# Nanobody swaps against a DUF1273 domain-containing protein

The target is a DUF1273 domain-containing protein from the Terrabacteria group.

Target sequence: MGTCTFCGHSRIYGDYENAKQRCFAIVEELIYNNSIDCFLIGDYGSFDAIAAAVCLSLKKKYPHIQVCLVLPYYRPHLDEYDKERYAKFDSVITPGLENTPRRFRILKCNEYMADQADTVIAYVKYDGGAAKTLAYAQRRKKQIINIASERE

Starting nanobody, numbered sequentially along the chain: QVQLVESGGGLVQAGDSLRLSCAASGLTSDTVVMGWFRQAPGREREFVASIRLNFGITYGTDSVKGRFAISRDNAKNTMYLQMNSLKPEDTAVYYCAAALRGTKFGEYNYWGQGTQVTVSS

Here is the predicted structure of the unmutated complex.
């Protein structure tokens, strides 16, 4: 039993379907080997969207897994799009970042997810916010699987 | 070492409620899940419900969903199973269990001695 989170670029051009297929294969292997049963997913950008789609699809085959959305703060009033989208997850977790300056809340939310995880699946090719989060996870000695470096 | 002691079992009538308690000692950050199992006479032990200690996320088997609720009091290191709308089929010895990080799903490293729940019709 363990926890997995995701760390990747907010924009993925020309590699989206390959990244999704590789993410699916790795997530399914982690579930099948019974090493991971909880997935923490952010709500920002392309790789977070891939992670959500992959985990929610695999939950249909493996109903015991917990697929959790992590938001930097509580949202008391949701529009219909967000209500429908959030309802697909087993839970919505807020790490209590209300006192964190707004400009750092996404970074701190990503660090929270990395701290809670045993394994991080990454899609990191370049410098930027995802690379900073990946470096954080490496300093915390998490198991890293970076799928951006493993091309066909 | 992790030690688990169940309490709160007993004899009740169908439709009644009962709350089981599991007092835990020796928990560390490596303890990630606690759960309840039950075993009826002549049957295999079966999963009932679990709670992930870091997030409080719960999962329950379909046969008890909506009737049983697992919870935890972190201050007392105590896990609870609230059992509502009890049926004779719920008659079993109920076991508290704990799983360490890296343990295979469905496998638990520590077990209590069990508490009997008997539901008469």
């Amino acid at each position: 039993m363990g926890t997995c989170t995701f760390c990747g670029h907010s924009r993925i051009y020309g590699d989206y379907e390959n990244a999704k297929q590789r993410c699916f294969a790795i997530v399914e292997e982690l579930i099948y080997n019974n090493s991971i049963d909880c997935f923490l997913i952010g709500d920002y950008g392309s790789f977070d969207a891939i992670a959500a789609a992959v985990c929610l699809s695999l939950k249909k085959k493996y109903p015991h897994i917990q697929v959790c959305l992590v938001l930097p703060y509580y949202r008391p009033h949701l529009d219909e799009y967000d209500k429908e989208r959030y309802a697909k997850f087993d839970s919505v977790i807020t790490p209590g970042l209300e006192n964190t300056p707004r400009r750092f809340r996404i970074l701190k939310c990503n660090e929270y997810m990395a701290d809670q995880a045993d394994t991080v699946i990454a899609y990191v090719k370049y410098d930027g916010g995802a690379a900073k989060t990946l470096a954080y996870a490496q300093r915390r000695k998490k198991q890293i699987i970076n799928i951006a470096s493993e091309r066909e | 070492q992790v030690q688990l002691v169940e309490s709160g079992g007993g004899l009740v009538q169908a439709g009644d409620s009962l709350r089981l308690s599991c007092a835990a000692s020796g928990l560390t950050s490596d303890t990630v899940v606690m759960g309840w199992f039950r075993q009826a006479p002549g049957r295999e032990r079966e999963f009932v419900a679990s709670i992930r200690l870091n997030f409080g996320i719960t999962y329950g088997t379909d046969s008890v969903k909506g009737r049983f609720a697992i919870s935890r009091d972190n201050a007392k290191n105590t896990m609870y199973l609230q059992m509502n709308s009890l049926k004779p089929e719920d008659t079993a010895v109920y076991y508290c269990a704990a799983a360490l990080r890296g343990t295979k799903f469905g496998e638990y490293n520590y077990w209590g001695q069990g508490t009997q729940v008997t539901v008469s019709s």

All structures and binding outcomes here are computed predictions, with no experiments behind them.

## Step 1: F105Y

In this binder, the CDR3 swap F105Y leaves predicted binding about the same. Tyr105 lies against the target's Asp37 and His64 just as Phe105 does, so the added hydroxyl seems tolerated but of little use. The baseline keeps Phe105.

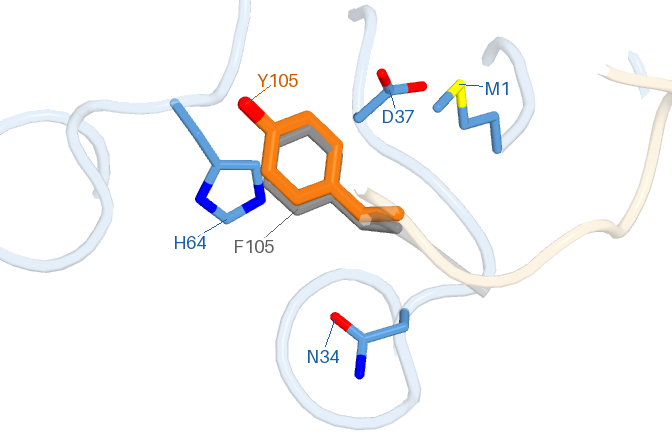
F105Y, with the old side chain in gray, the new one in orange, and target Met1, Asn34, Asp37 and His64 in blue. Here and below, any dashes link polar atoms that lie close in one sampled model; only those that persist from model to model count as bonds in the text.

## Step 2: G102D

If the binder is given G102D in CDR3, it will likely bind the target worse. Gly102 makes a backbone-to-backbone hydrogen bond with target Met1, whereas the variant has no reliable placement. The loop may need glycine's small size or flexibility to come this close, and Gly102 stays.

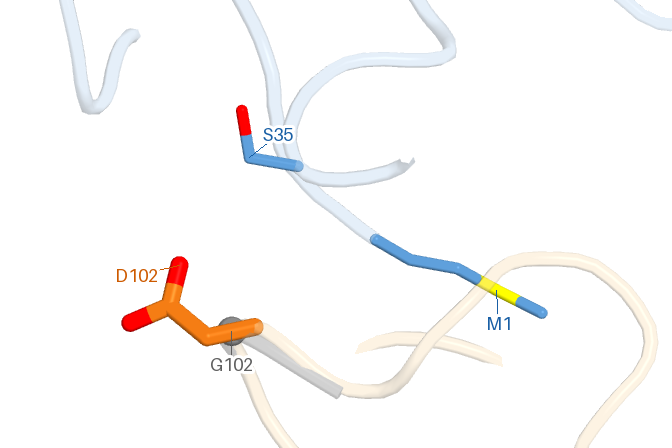
G102D beside target Met1 and Ser35.

## Step 3: F105G

Set against the baseline, the F105G variant is predicted to bind less well. The swap removes the ring that rests on target Asp37 and His64, and the binding pose becomes uncertain. Since tyrosine is tolerated here, lost ring packing is a plausible cause. The swap is dropped.

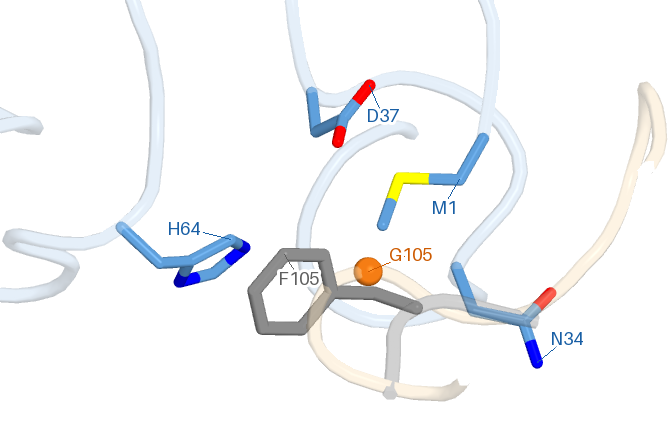
F105G with target Asn34, Asp37 and His64.

## Step 4: V33F

V33F, in CDR1, reduces predicted binding. Val33 is one of several binder residues gathered around target Met1, and with phenylalanine there no convincing complex forms in the model. The larger ring may crowd the target's N-terminus. Val33 is kept.

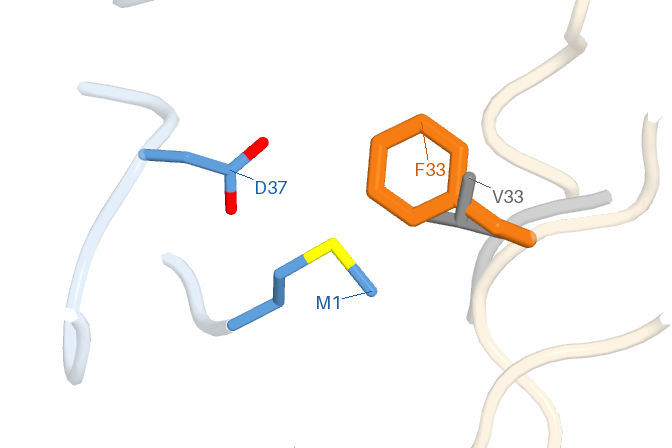
V33F near target Met1 and Asp37.

## Step 5: T103L

With T103L in CDR3, the binder is expected to hold the target more weakly. Thr103 hydrogen-bonds to target Met1, main chain to main chain, and the variant cannot be placed with confidence. Leucine could make the same bond, so the contacts do not explain the loss. Thr103 remains.

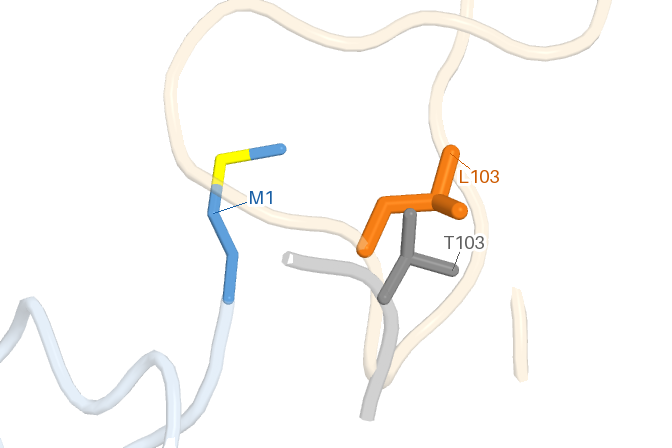
T103L next to target Met1.

## Step 6: F55R

Compared with the baseline, the CDR2 variant F55R has inferior predicted binding. Phe55 covers Cys38, Leu40 and Ile93 on the target's strands and Gln116 on a helix, while the arginine variant finds no dependable pose. This largely nonpolar patch is probably a poor place to bury a charge, and the swap is discarded.

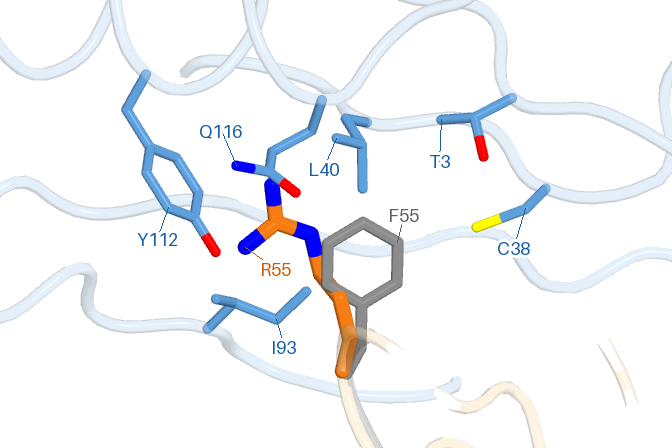
F55R laid onto the baseline's pose, with target Cys38, Leu40, Ile93 and Gln116.

## Step 7: R52P and I57F

Together, the CDR2 swaps R52P and I57F lower predicted binding. In the baseline, Arg52 forms a salt bridge with target Asp37 and leans on Cys38, while Ile57 meets target Gln66. The variant's placement is uncertain. Proline removes the charge and phenylalanine adds bulk, but their effects cannot be separated. Neither is kept.

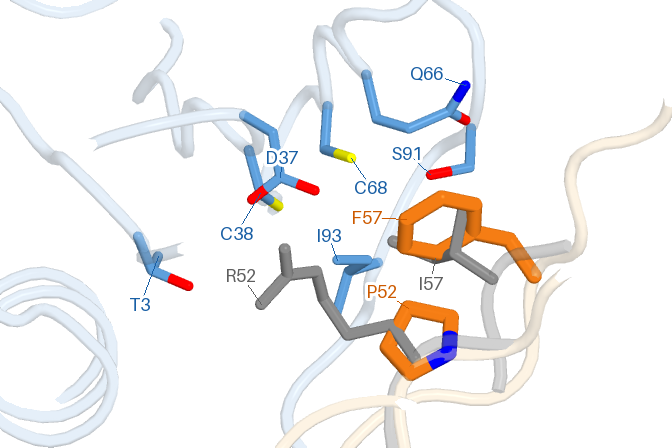
R52P and I57F laid onto the baseline's pose, with target Asp37, Cys38 and Gln66.

## Step 8: Y59F and R101W

Given Y59F in CDR2 and R101W in CDR3, the binder is predicted to bind worse. Tyr59 normally touches target His64, and Arg101 forms a salt bridge with target Asp118. No trustworthy pose emerges for the variant. Tryptophan cannot replace that charge pair, though the missing hydroxyl at 59 could also matter. Both swaps are dropped.

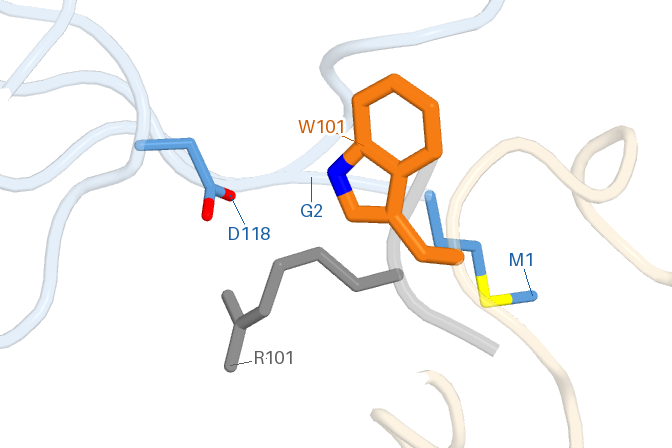
R101W with target Met1, Gly2 and Asp118.

## Step 9: Y59R

The Y59R variant is set against the baseline, and its predicted binding is superior. Where Tyr59 simply rests on target His64, Arg59 hydrogen-bonds to that residue's backbone, forms a salt bridge with Asp37 and lies along Gln66. A long, positive side chain appears well matched to these polar groups.

Nearby, the binder's Asn54 gains a hydrogen bond to target Gln116, Ile57 reaches target Ile93, and Thr58 adds a backbone hydrogen bond with target Gln66. Y59R joins the baseline.

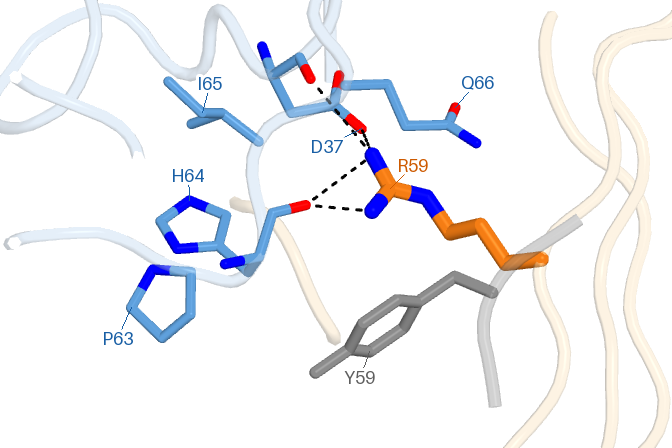
Y59R among target Asp37, His64 and Gln66.

## Step 10: F55Y and I57K

In this binder, F55Y with I57K sharply reduces predicted binding. Phe55 and Ile57 both contact target Ile93 and other strand residues, and the variant has no credible pose. Adding a hydroxyl and a charge probably suits this greasy surface poorly, though neither swap can be blamed alone. The baseline is unchanged.

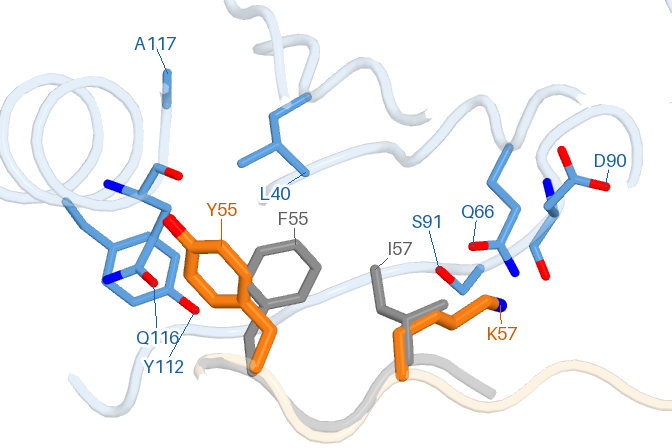
F55Y and I57K laid onto the baseline's pose, with target Leu40, Gln66, Tyr112 and Gln116.

## Step 11: N54V

If the binder takes N54V in CDR2, it is expected to bind worse. Asn54 hydrogen-bonds to both the backbone and side chain of target Gln116, which Val54 only grazes. The binder's Phe55 also trades target Cys38 for Tyr112. Valine's lack of a polar group is a likely cause, and Asn54 stays.

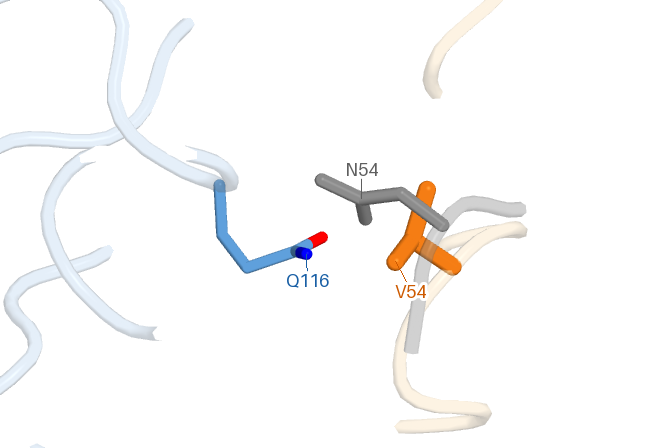
N54V beside target Gln116.

## Step 12: I57L

Against the baseline, I57L comes out ahead in predicted binding. Leu57 keeps the contact with target Gln66 and meets Cys68 in place of Ile93. The two side chains are equal in size, so leucine's different branching may fit the strand surface better. The swap is carried forward.

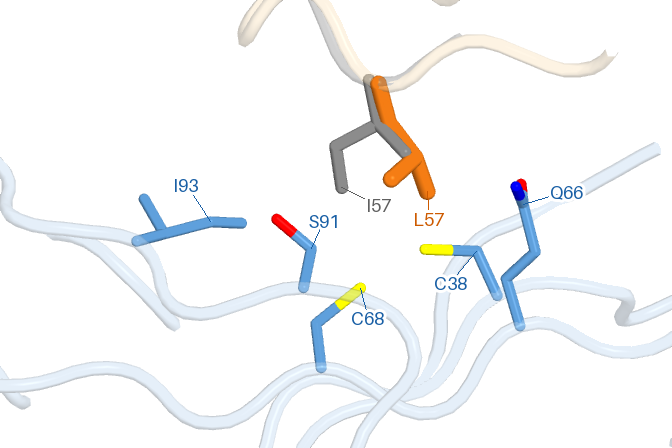
I57L with target Gln66, Cys68 and Ile93.

## Step 13: Y108F

The CDR3 swap Y108F does not appreciably alter predicted binding. Either ring sits against target Met1, which suggests the hydroxyl is dispensable. The binder's Lys104 picks up a contact with target Asn34 to no evident benefit, and the baseline retains Tyr108.

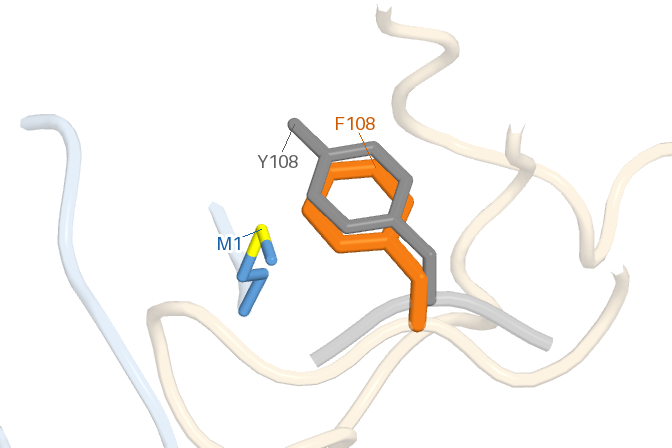
Y108F beside target Met1.

## Step 14: F55L and L57V

Given both F55L and L57V, the binder is predicted to bind better. Leu55 keeps target Leu40 and Gln116, gives up Cys38 and Ile93, and adds Tyr112 on the helix. Val57 keeps target Cys68 and trades Gln66 for Ser91 and Ile93. The binder's Lys104 also touches target Asn34.

The two smaller hydrophobic side chains may share the patch more comfortably, but neither can be credited alone. Both enter the baseline.

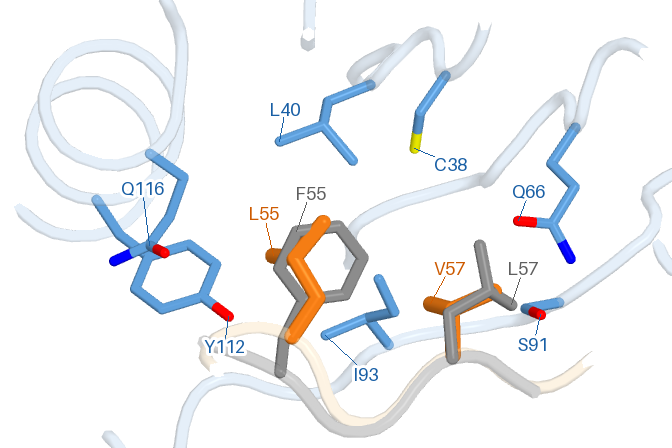
F55L and L57V with target Leu40, Ser91, Ile93, Tyr112 and Gln116.

## Step 15: R52K

Next to the baseline, the R52K variant shows weaker modelled binding. Lys52 preserves the salt bridge to target Asp37 and the contact with Cys38, but lacks the hydrogen bonds Arg52 now makes to target Thr3 and the backbone of Gly2. Val57 also loses target Cys68. Charge alone seems insufficient, as arginine's branched tip can serve several partners at once. Arg52 stays.

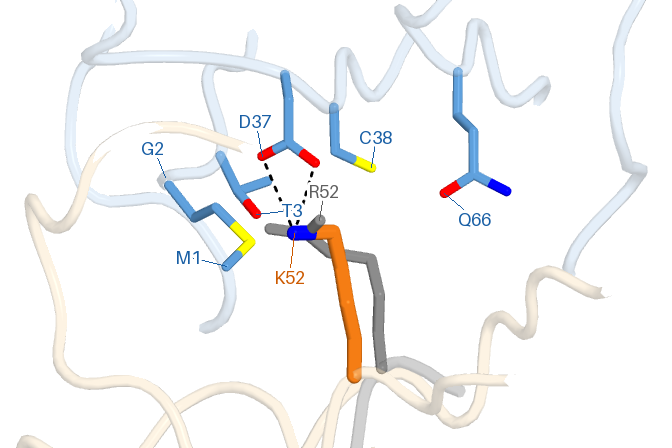
R52K with target Gly2, Thr3, Asp37 and Cys38.

## Step 16: R101K and F105L

Combining R101K and F105L greatly reduces predicted binding. Lys101 still pairs with target Asp118. Leu105 holds target His64 but loses Asp37, and Lys104 leaves target Asn34. This fits a preference for a ring at 105, but the swaps are not isolated, and such modest contact changes do not fully explain so large a drop. Neither is kept.

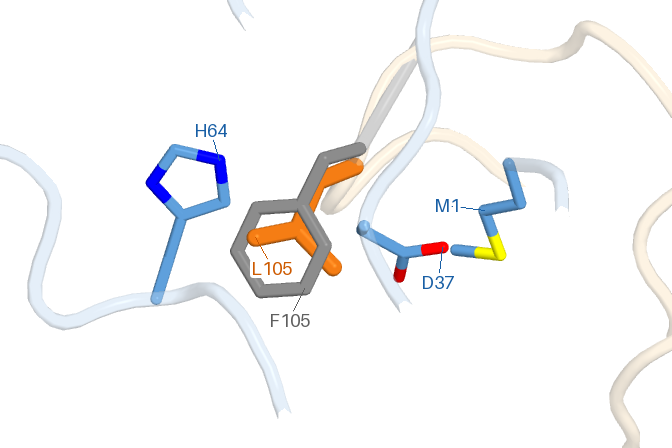
F105L with target Met1, Asp37 and His64.

## Step 17: R52I and N54R

With R52I and N54R, the binder is expected to bind far worse. Isoleucine cannot reproduce Arg52's polar bonds to target Gly2, Thr3 and Asp37, and the variant's pose is unresolved. Asn54 only brushes target Gln116 in this baseline, though a bulky arginine there could do harm of its own. Both swaps are discarded.

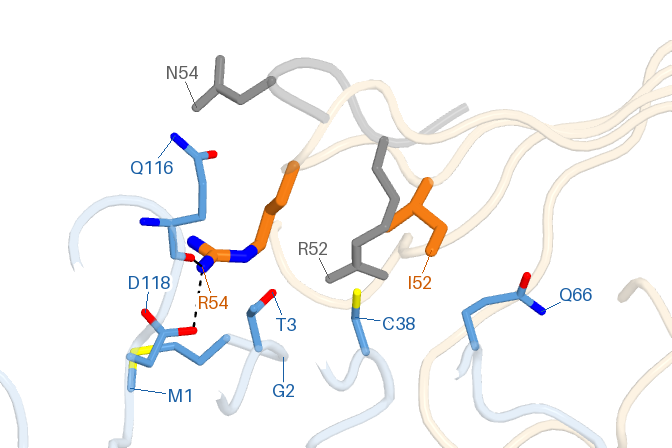
R52I and N54R with target Gly2, Thr3, Cys38 and Gln116.

## Step 18: R52S

Set against the baseline, R52S is far inferior in predicted binding. Serine is uncharged and probably too short to link target Gly2, Thr3 and Asp37, and no reliable complex is modelled. The drop exceeds that with lysine, suggesting that both charge and reach matter. Arg52 is retained.

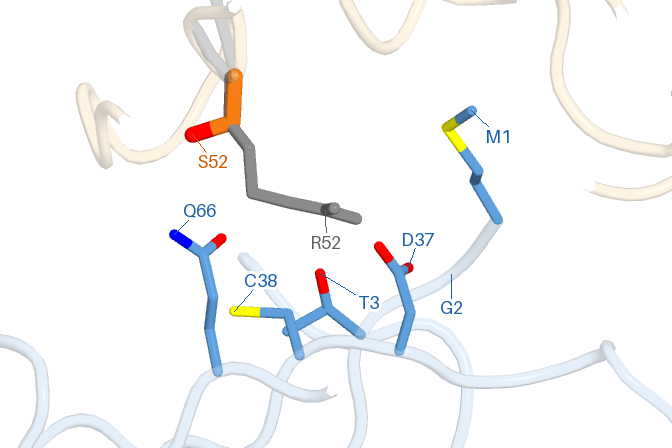
R52S laid onto the baseline's pose, with target Gly2, Thr3, Asp37 and Cys38.

## Final design: F55L, I57V and Y59R

The best design carries three CDR2 swaps, with Val57 reached by way of leucine. Its interface is modelled with confidence, and its predicted binding is far better than the starting nanobody's.

Final sequence: QVQLVESGGGLVQAGDSLRLSCAASGLTSDTVVMGWFRQAPGREREFVASIRLNLGVTRGTDSVKGRFAISRDNAKNTMYLQMNSLKPEDTAVYYCAAALRGTKFGEYNYWGQGTQVTVSS

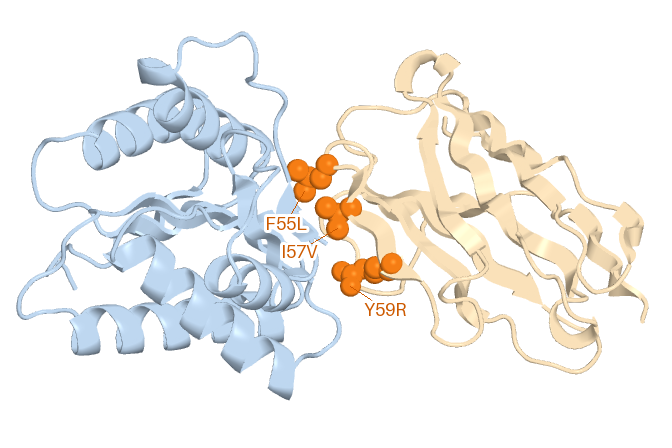
The final complex, with the target in pale blue, the binder in pale orange and the side chains that differ from the start as orange spheres.

## What this target wants from a binder

The predictions favor arginines at binder positions 52 and 59, both pairing with target Asp37 and adding hydrogen bonds around it. At 55 and 57 they favor modest hydrophobic side chains, with leucine and valine together covering the target patch around Leu40, Cys68, Ile93 and Tyr112.

Around target Met1, they favor keeping the binder's Val33, Gly102 and Thr103, with either tyrosine or phenylalanine at 108. An aromatic ring at 105 suits target Asp37 and His64. Arg101 pairs with target Asp118, although it is never swapped alone.

The predictions argue against replacing Arg52, even with lysine, putting charge on the hydrophobic patch, using valine at 54, removing the ring at 105, or adding bulk around the target's N-terminus.